The starting design is an antibody Fv, a paired heavy and light variable domain, set against the large ribosomal subunit protein uL29 from Armatimonadota.

Target sequence: MADKKTRTRLNELHGMGDADLDAAAAAARKAIYQFHKDRLSKPQENVKVVKNSRKEIARVLTIRRQRQIAAQETQS

Starting design: VH: QVQLLQGGAGLLKPSETLSLTCAVYGGSASNIYVSWIRQPPGKGLEWIGEISGSGSTNYNPSLESRISISVDTSKNQVFLRVRFVTAADTAVYFCSGYNNRRSRYAGFDIWGQGTMVTVSS VL: DIVMTQSPLSLPVTPGEPASISCRSSQSLVVAEGVSYLVWYLQKPGQAPHLLIYLVSNRASGVPGRFSGSGSGTDFTLKISRVEVEDVGVYYCMQTVRLPLTFGQGTKLEIK

In silico complex, binder last:
Amino acid sequence: MADKKTRTRLNELHGMGDADLDAAAAAARKAIYQFHKDRLSKPQENVKVVKNSRKEIARVLTIRRQRQIAAQETQS
Amino acid sequence: QVQLLQGGAGLLKPSETLSLTCAVYGGSASNIYVSWIRQPPGKGLEWIGEISGSGSTNYNPSLESRISISVDTSKNQVFLRVRFVTAADTAVYFCSGYNNRRSRYAGFDIWGQGTMVTVSS
Amino acid sequence: DIVMTQSPLSLPVTPGEPASISCRSSQSLVVAEGVSYLVWYLQKPGQAPHLLIYLVSNRASGVPGRFSGSGSGTDFTLKISRVEVEDVGVYYCMQTVRLPLTFGQGTKLEIK
Repeated sequence: MADKKTRTRLNELHGMGDADLDAAAAAARKAIYQFHKDRLSKPQENVKVVKNSRKEIARVLTIRRQRQIAAQETQS
Repeated sequence: QVQLLQGGAGLLKPSETLSLTCAVYGGSASNIYVSWIRQPPGKGLEWIGEISGSGSTNYNPSLESRISISVDTSKNQVFLRVRFVTAADTAVYFCSGYNNRRSRYAGFDIWGQGTMVTVSS
Repeated sequence: DIVMTQSPLSLPVTPGEPASISCRSSQSLVVAEGVSYLVWYLQKPGQAPHLLIYLVSNRASGVPGRFSGSGSGTDFTLKISRVEVEDVGVYYCMQTVRLPLTFGQGTKLEIK
């Protein structure tokens, strides 16, 4: 069975405008920063946060690129 | 909560220019992407074109030579013009759209009430 | 242009029974794994259309849980688990993959 959580989030991102996509990527970058900061003072950590945050950033960048390509094609 | 209110009903003669307004309430037109959609009596929906809050437009190629869509952010209004109308342009015209927190790909969650336009034969 | 084809075009139903509406596209609407750009609207008599379902299966705000959407690629389905009288109207699918945006012909749901 496909990962429902992953598919649901990807659907949510595809519905977002560019500003909300950028905010999602920024929040994911902040989560990675906070994870590394906390690891220096707290030995117990959830490593899935970094993996999931990197996935989030990659998805946002891919969607933004898709939209940029689509906008170029309509302006030709 | 954003609302779109459309102006007037119209009776036009062939070759005249159709001009419609779509007023934005509860938000700024600069933050709304607006599409025009029309529906001939008893028939389905046809997407006419769209405009972003910054004024960027895309038009249905079938109508592109005759239409223009514009936004006046100081009046908080979006306009549709259709030149050289014929009886085939008789339809209810809707302005519709979404705010900048959504994308076009998720469809239109804001709709005006519709404006009936009749082009006499 | 992507052609959207709905069936049936007329759908008489008895209240309390399920209903199912099919929408097919002339080209794939897939833009990523598990993501297709397909939207459903309901136009009640005398009203503007309103958004029911976006991105195949997401209910818009205020849409009752008896509505569900499914499908992928070129074949999509809107289901109503138990039809109510207020569900009367014309249902339209719309693709958002490429311009011009295009709608199906509509499916008129009526109470028999």

Residues are numbered sequentially along each chain, not by an antibody scheme. All structures and binding effects described here are computed, and none is measured.

Heavy CDR-H3 lies along the target's His14, Gly15 and Gly17, with heavy Arg101 forming a salt bridge to target Asp20 and heavy Tyr105 resting on target Arg67. Light CDR-L1 and CDR-L2 meet the target's helical residues Leu10, Asn11, His14 and Gln66.

Q: What happens with heavy p.Asn58Lys and light p.Glu33Leu together?

A: Heavy Asn58 only grazes target Thr74, and light Glu33 hardly reaches target Leu10. Predicted affinity rises, and this variant becomes the best design so far. Heavy Lys58 packs on Thr74, while light Leu33 settles against the target's Leu10, Arg59, Thr62 and Ile63. Light Ala32 gains backbone hydrogen bonds to target His14 and Gln66, and light Val31 trades its bond to Gln66 for packing. Leucine plausibly suits this partly hydrophobic patch, though the two mutations share the credit.

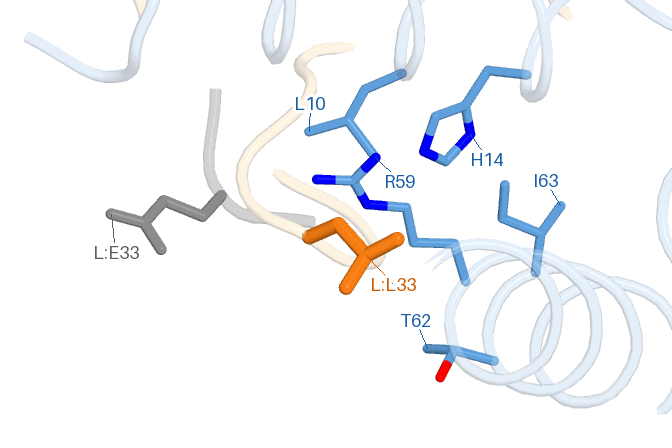
Light p.Glu33Leu near target Leu10, Arg59, Thr62 and Ile63, with the old side chain in gray (overlaid on the new pose), the new one in orange and target residues in blue. The close-ups each come from a single predicted structure, whose polar contacts are dashed; the text follows the consensus of the predictions, so the two can differ.

Q: How do heavy p.Arg101His and p.Arg102His fare?

A: Arg101 makes the Asp20 salt bridge and a backbone hydrogen bond to target Gly17; Arg102 skims target Gly15, Met16 and Gly17. Computed binding is about level, so neither mutation is kept. His101 retains the backbone bond and hydrogen-bonds to Asp20, while His102 stays peripheral. A hydrogen bond can apparently stand in for the salt bridge.

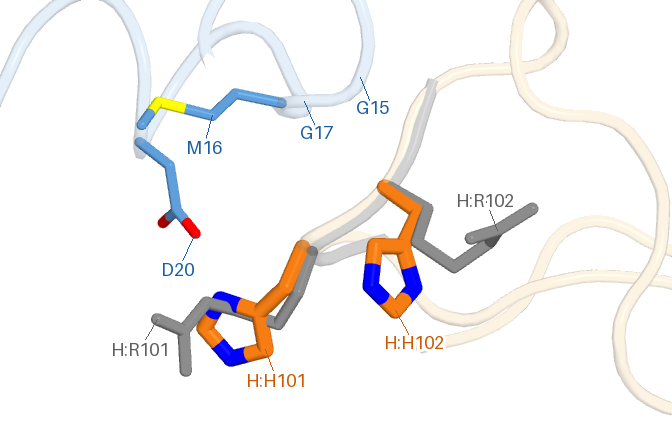
Heavy p.Arg101His and p.Arg102His beside target Gly15, Met16, Gly17 and Asp20.

Q: What about heavy p.Tyr105Lys with light p.Leu55Met?

A: Heavy Tyr105 leans on target Arg67, and light Leu55 on target Asn11 and His14. Predicted affinity falls, and the pair is dropped. Met55 keeps its packing and adds a backbone hydrogen bond to Asn11, but Lys105 leaves Arg67. Hydrogen bonds from heavy Ser103 to His14 and light Tyr37 to target Gln66 also disappear. A positive lysine may be unwelcome near arginine, although neither mutation is tested alone.

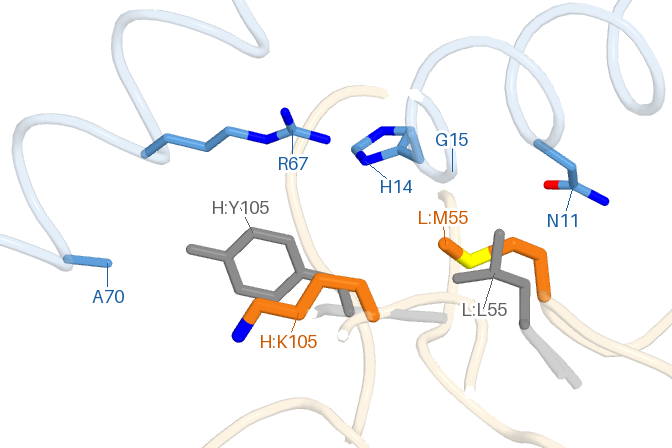
Light p.Leu55Met and heavy p.Tyr105Lys with target Asn11, His14 and Arg67.

Q: What does heavy p.Arg101Val do?

A: The arginine engages both Gly17 and Asp20 on the target. With valine, computed binding goes down, so arginine stays. Val101 still touches Asp20, but the salt bridge and backbone bond are gone, as is heavy Ser103's bond to target His14. Unlike histidine, valine offers the carboxylate no polar partner, which probably matters.

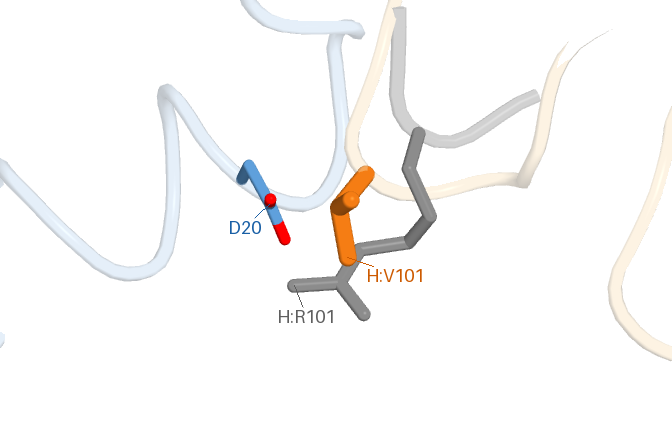
Heavy p.Arg101Val next to target Asp20.

Q: What follows from heavy p.Lys58Pro?

A: This CDR-H2 lysine lies against target Thr74. Predicted affinity is essentially unchanged, and lysine is retained. Proline scarcely reaches Thr74, suggesting that this contact contributes little and that light Leu33 supplied most of the earlier gain.

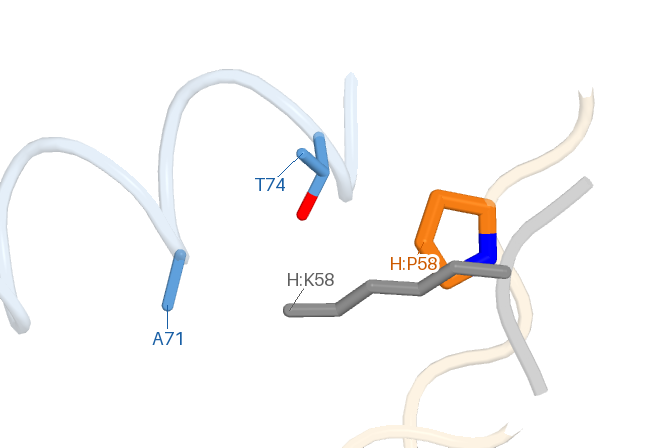
Heavy p.Lys58Pro near target Ala71 and Thr74.

Q: How does light p.Leu33Tyr compare?

A: Leu33 covers the target's Leu10, Arg59, Thr62 and Ile63. Computed binding holds steady, leaving leucine in place. Tyrosine loses Ile63 but hydrogen-bonds to Thr62, and light Ala32 stops packing on target Gln66. The gains and losses seem to cancel, so the patch accepts either an aliphatic or an aromatic side chain.

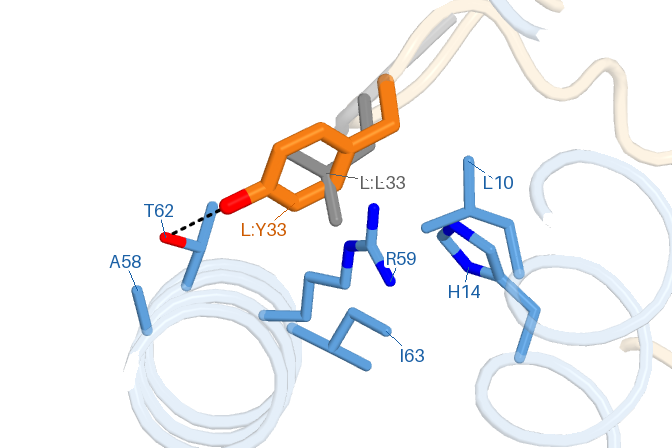
Light p.Leu33Tyr among target Leu10, Arg59, Thr62 and Ile63.

Q: What is the effect of heavy p.Ser103Ile?

A: Ser103 hydrogen-bonds to the backbone of target His14 and pairs backbone to backbone with target Gly15. Predicted affinity falls steeply, and the mutation is discarded. Isoleucine packs on the target's Gly15, Met16 and Arg67 but makes neither bond. Exposed backbone at the end of a helix likely needs a small polar partner more than hydrophobic bulk.

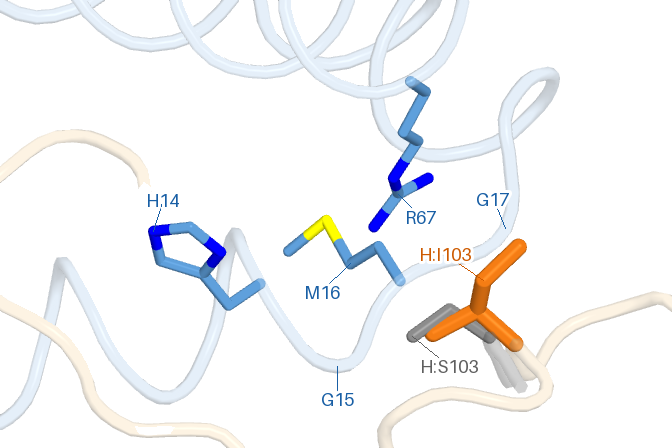
Heavy p.Ser103Ile with target His14, Gly15, Met16 and Arg67.

Q: And heavy p.Tyr105Phe?

A: The tyrosine rests against target Arg67. Without its hydroxyl, predicted affinity decreases, so tyrosine remains. Phenylalanine packs on the same arginine, and the contacts do not explain the difference.

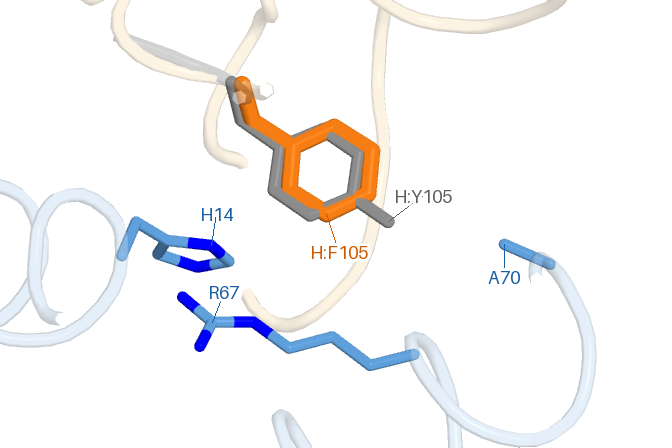
Heavy p.Tyr105Phe near target His14, Arg67 and Ala70.

Q: What comes of light p.Val31Ile?

A: Val31 sits against target Gln66. Computed binding goes down sharply, and the variant is set aside. The model cannot place this binder reliably, so there are no new contacts to interpret. One possibility is that a larger branched side chain crowds CDR-L1.

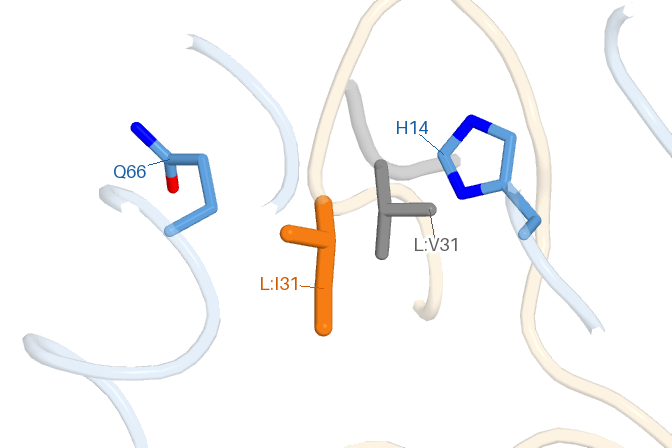
Light p.Val31Ile with target His14 and Gln66.

Q: Where does heavy p.Arg102Leu lead?

A: Arg102 only brushes the target's Gly15, Met16 and Gly17. Predicted affinity nevertheless decreases greatly, and arginine is kept. Leucine makes little contact itself, but neighbouring heavy Arg101 loses its Gly17 bond and its packing on target Asp20. Since histidine is tolerated in the earlier pair, a polar residue here may help hold CDR-H3 in position.

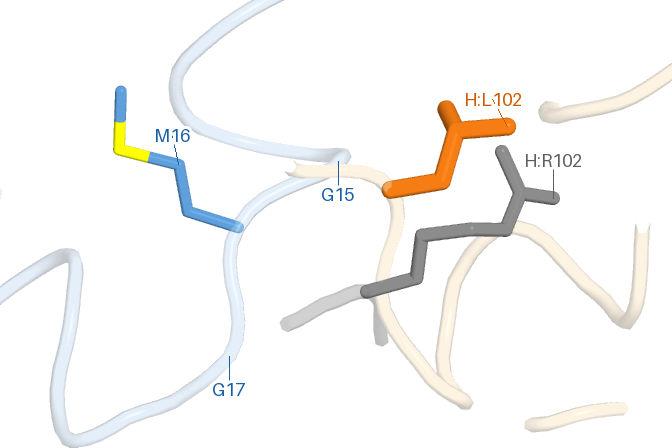
Heavy p.Arg102Leu beside target Gly15, Met16 and Gly17.

Q: How does the design respond to light p.Tyr37Lys?

A: In the best design so far, Tyr37 packs on and hydrogen-bonds to both His14 and Gln66 of the target. There is a large fall in predicted affinity, and lysine is rejected. No dependable pose emerges. A flexible, charged chain presumably cannot replace a ring and hydroxyl that bridge two helices.

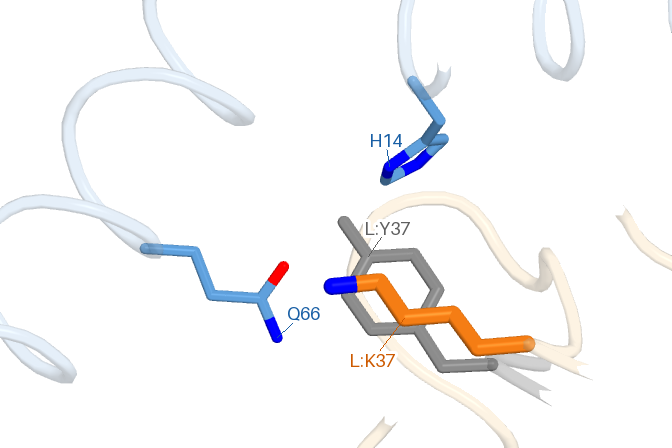
Light p.Tyr37Lys with target His14 and Gln66.

Q: What happens with light p.Val31Tyr?

A: The valine's partner is again target Gln66. Computed binding goes down, and the mutation is not adopted. Tyrosine still packs there, but light Tyr37 loses its Gln66 hydrogen bond, and heavy Lys58 and light Leu99 come off target Thr74. Bulk may disturb the neighbours, though size alone cannot explain why isoleucine fares worse.

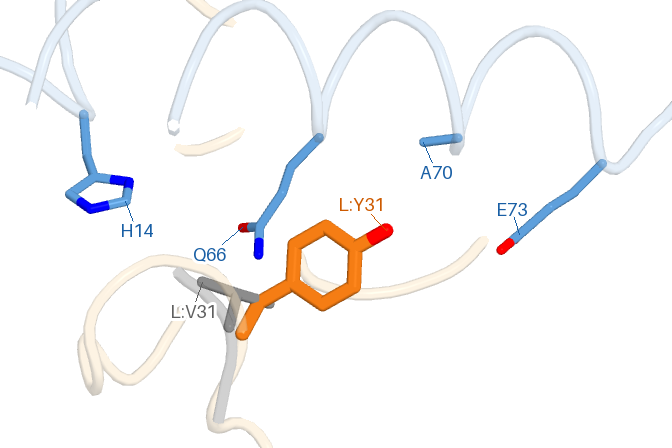
Light p.Val31Tyr near target Gln66, Ala70 and Glu73.

Q: What about light p.Val31Thr together with light p.Val35Gln?

A: Val31 touches target Gln66, and Val35 touches target His14. Predicted affinity falls, so both valines stay. The replacements keep those contacts, but light Ala32 loses its backbone bond to His14. Added polarity may unsettle the loop, although the loss cannot be assigned to either mutation.

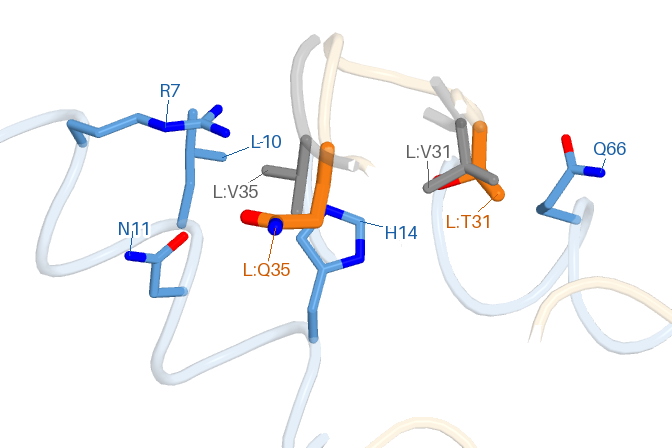
Light p.Val35Gln and p.Val31Thr with target Leu10, His14 and Gln66.

Q: What does light p.Asn58Val do?

A: This CDR-L2 asparagine hydrogen-bonds to target Asn11 and packs against it. Predicted affinity increases, making this the best design so far. Valine keeps only the packing, and heavy Lys58 slips off target Thr74. No added contact explains the gain; perhaps the hydrogen bond did not repay the cost of stripping water from two amides.

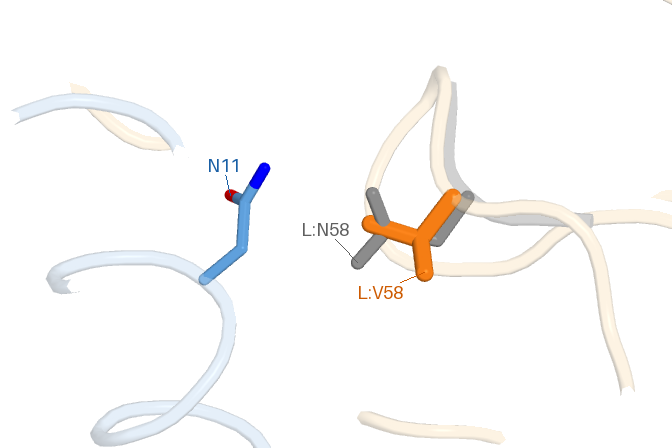
Light p.Asn58Val next to target Asn11.

Q: How does light p.Val31Ala fare?

A: Val31 still packs against target Gln66. Computed binding goes up, and alanine is carried forward alongside light Val58. Ala31 hardly touches Gln66, but light Ala32 now packs on target Ile63 and light Val35 on target Leu10. A smaller side chain probably lets CDR-L1 settle closer, consistent with the losses from isoleucine and tyrosine.

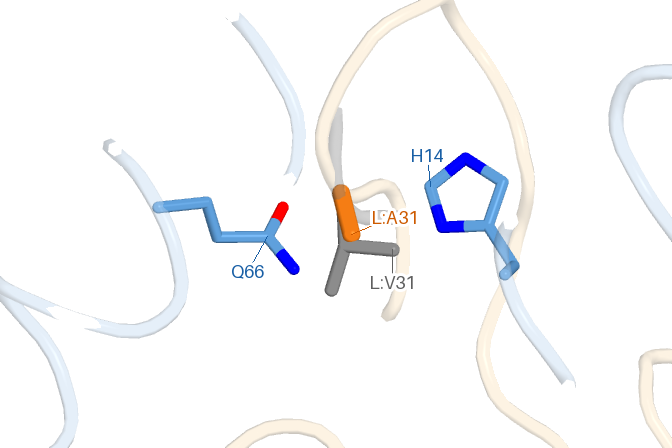
Light p.Val31Ala with target His14 and Gln66.

Q: What is the result of heavy p.Arg101Tyr with heavy p.Ala106Asn?

A: Arg101 holds the target's Gly17 and Asp20, while Ala106 just grazes target Gly15. Predicted affinity falls a long way, and both mutations are dropped. Asn106 packs on Gly15 and bonds to its backbone; Tyr101 keeps the Gly17 bond but loses Asp20 entirely. That loss is a likely cause, as with valine, though Asn106 may contribute.

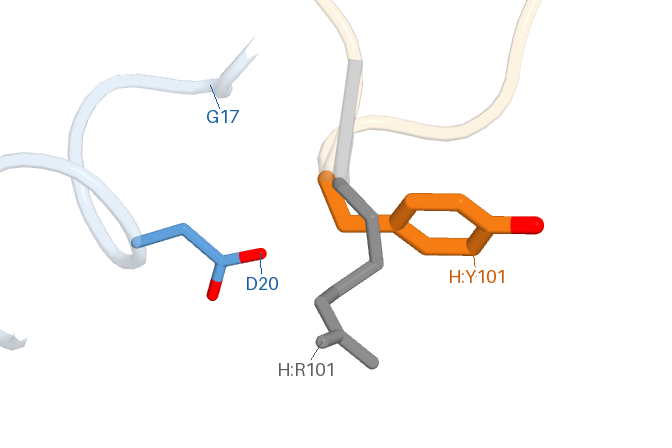
Heavy p.Arg101Tyr near target Gly17 and Asp20.

Q: Which design is best overall?

A: It combines heavy p.Asn58Lys with light p.Val31Ala, p.Glu33Leu and p.Asn58Val. Its predicted affinity is far above that of the start, and its modelled interface is moderately confident.

Final design: VH: QVQLLQGGAGLLKPSETLSLTCAVYGGSASNIYVSWIRQPPGKGLEWIGEISGSGSTKYNPSLESRISISVDTSKNQVFLRVRFVTAADTAVYFCSGYNNRRSRYAGFDIWGQGTMVTVSS VL: DIVMTQSPLSLPVTPGEPASISCRSSQSLVAALGVSYLVWYLQKPGQAPHLLIYLVSVRASGVPGRFSGSGSGTDFTLKISRVEVEDVGVYYCMQTVRLPLTFGQGTKLEIK

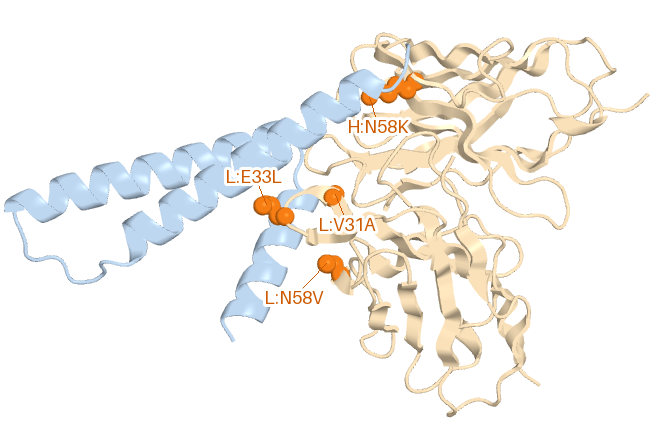
The whole final complex, with the target in pale blue, the binder in pale orange and side chains that differ from the start as orange spheres.

Q: What does this target want from a binder?

A: On the light chain, the predictions favor Tyr37 bridging target His14 and Gln66, and leucine or tyrosine at 33 on the patch around target Leu10 and Thr62. They also favor a small alanine at 31, which appears to let its neighbours pack, and valine at 58 against target Asn11.

On the heavy chain, they favor arginine or histidine at 101 for target Asp20, a polar residue at 102, serine at 103 for the target backbone at His14 and Gly15, and tyrosine at 105 against target Arg67. Heavy 58 accepts lysine or proline about equally.

The predictions argue against hydrophobic replacements at heavy 101 to 103, anything larger than valine at light 31, and giving up the tyrosine at either light 37 or heavy 105.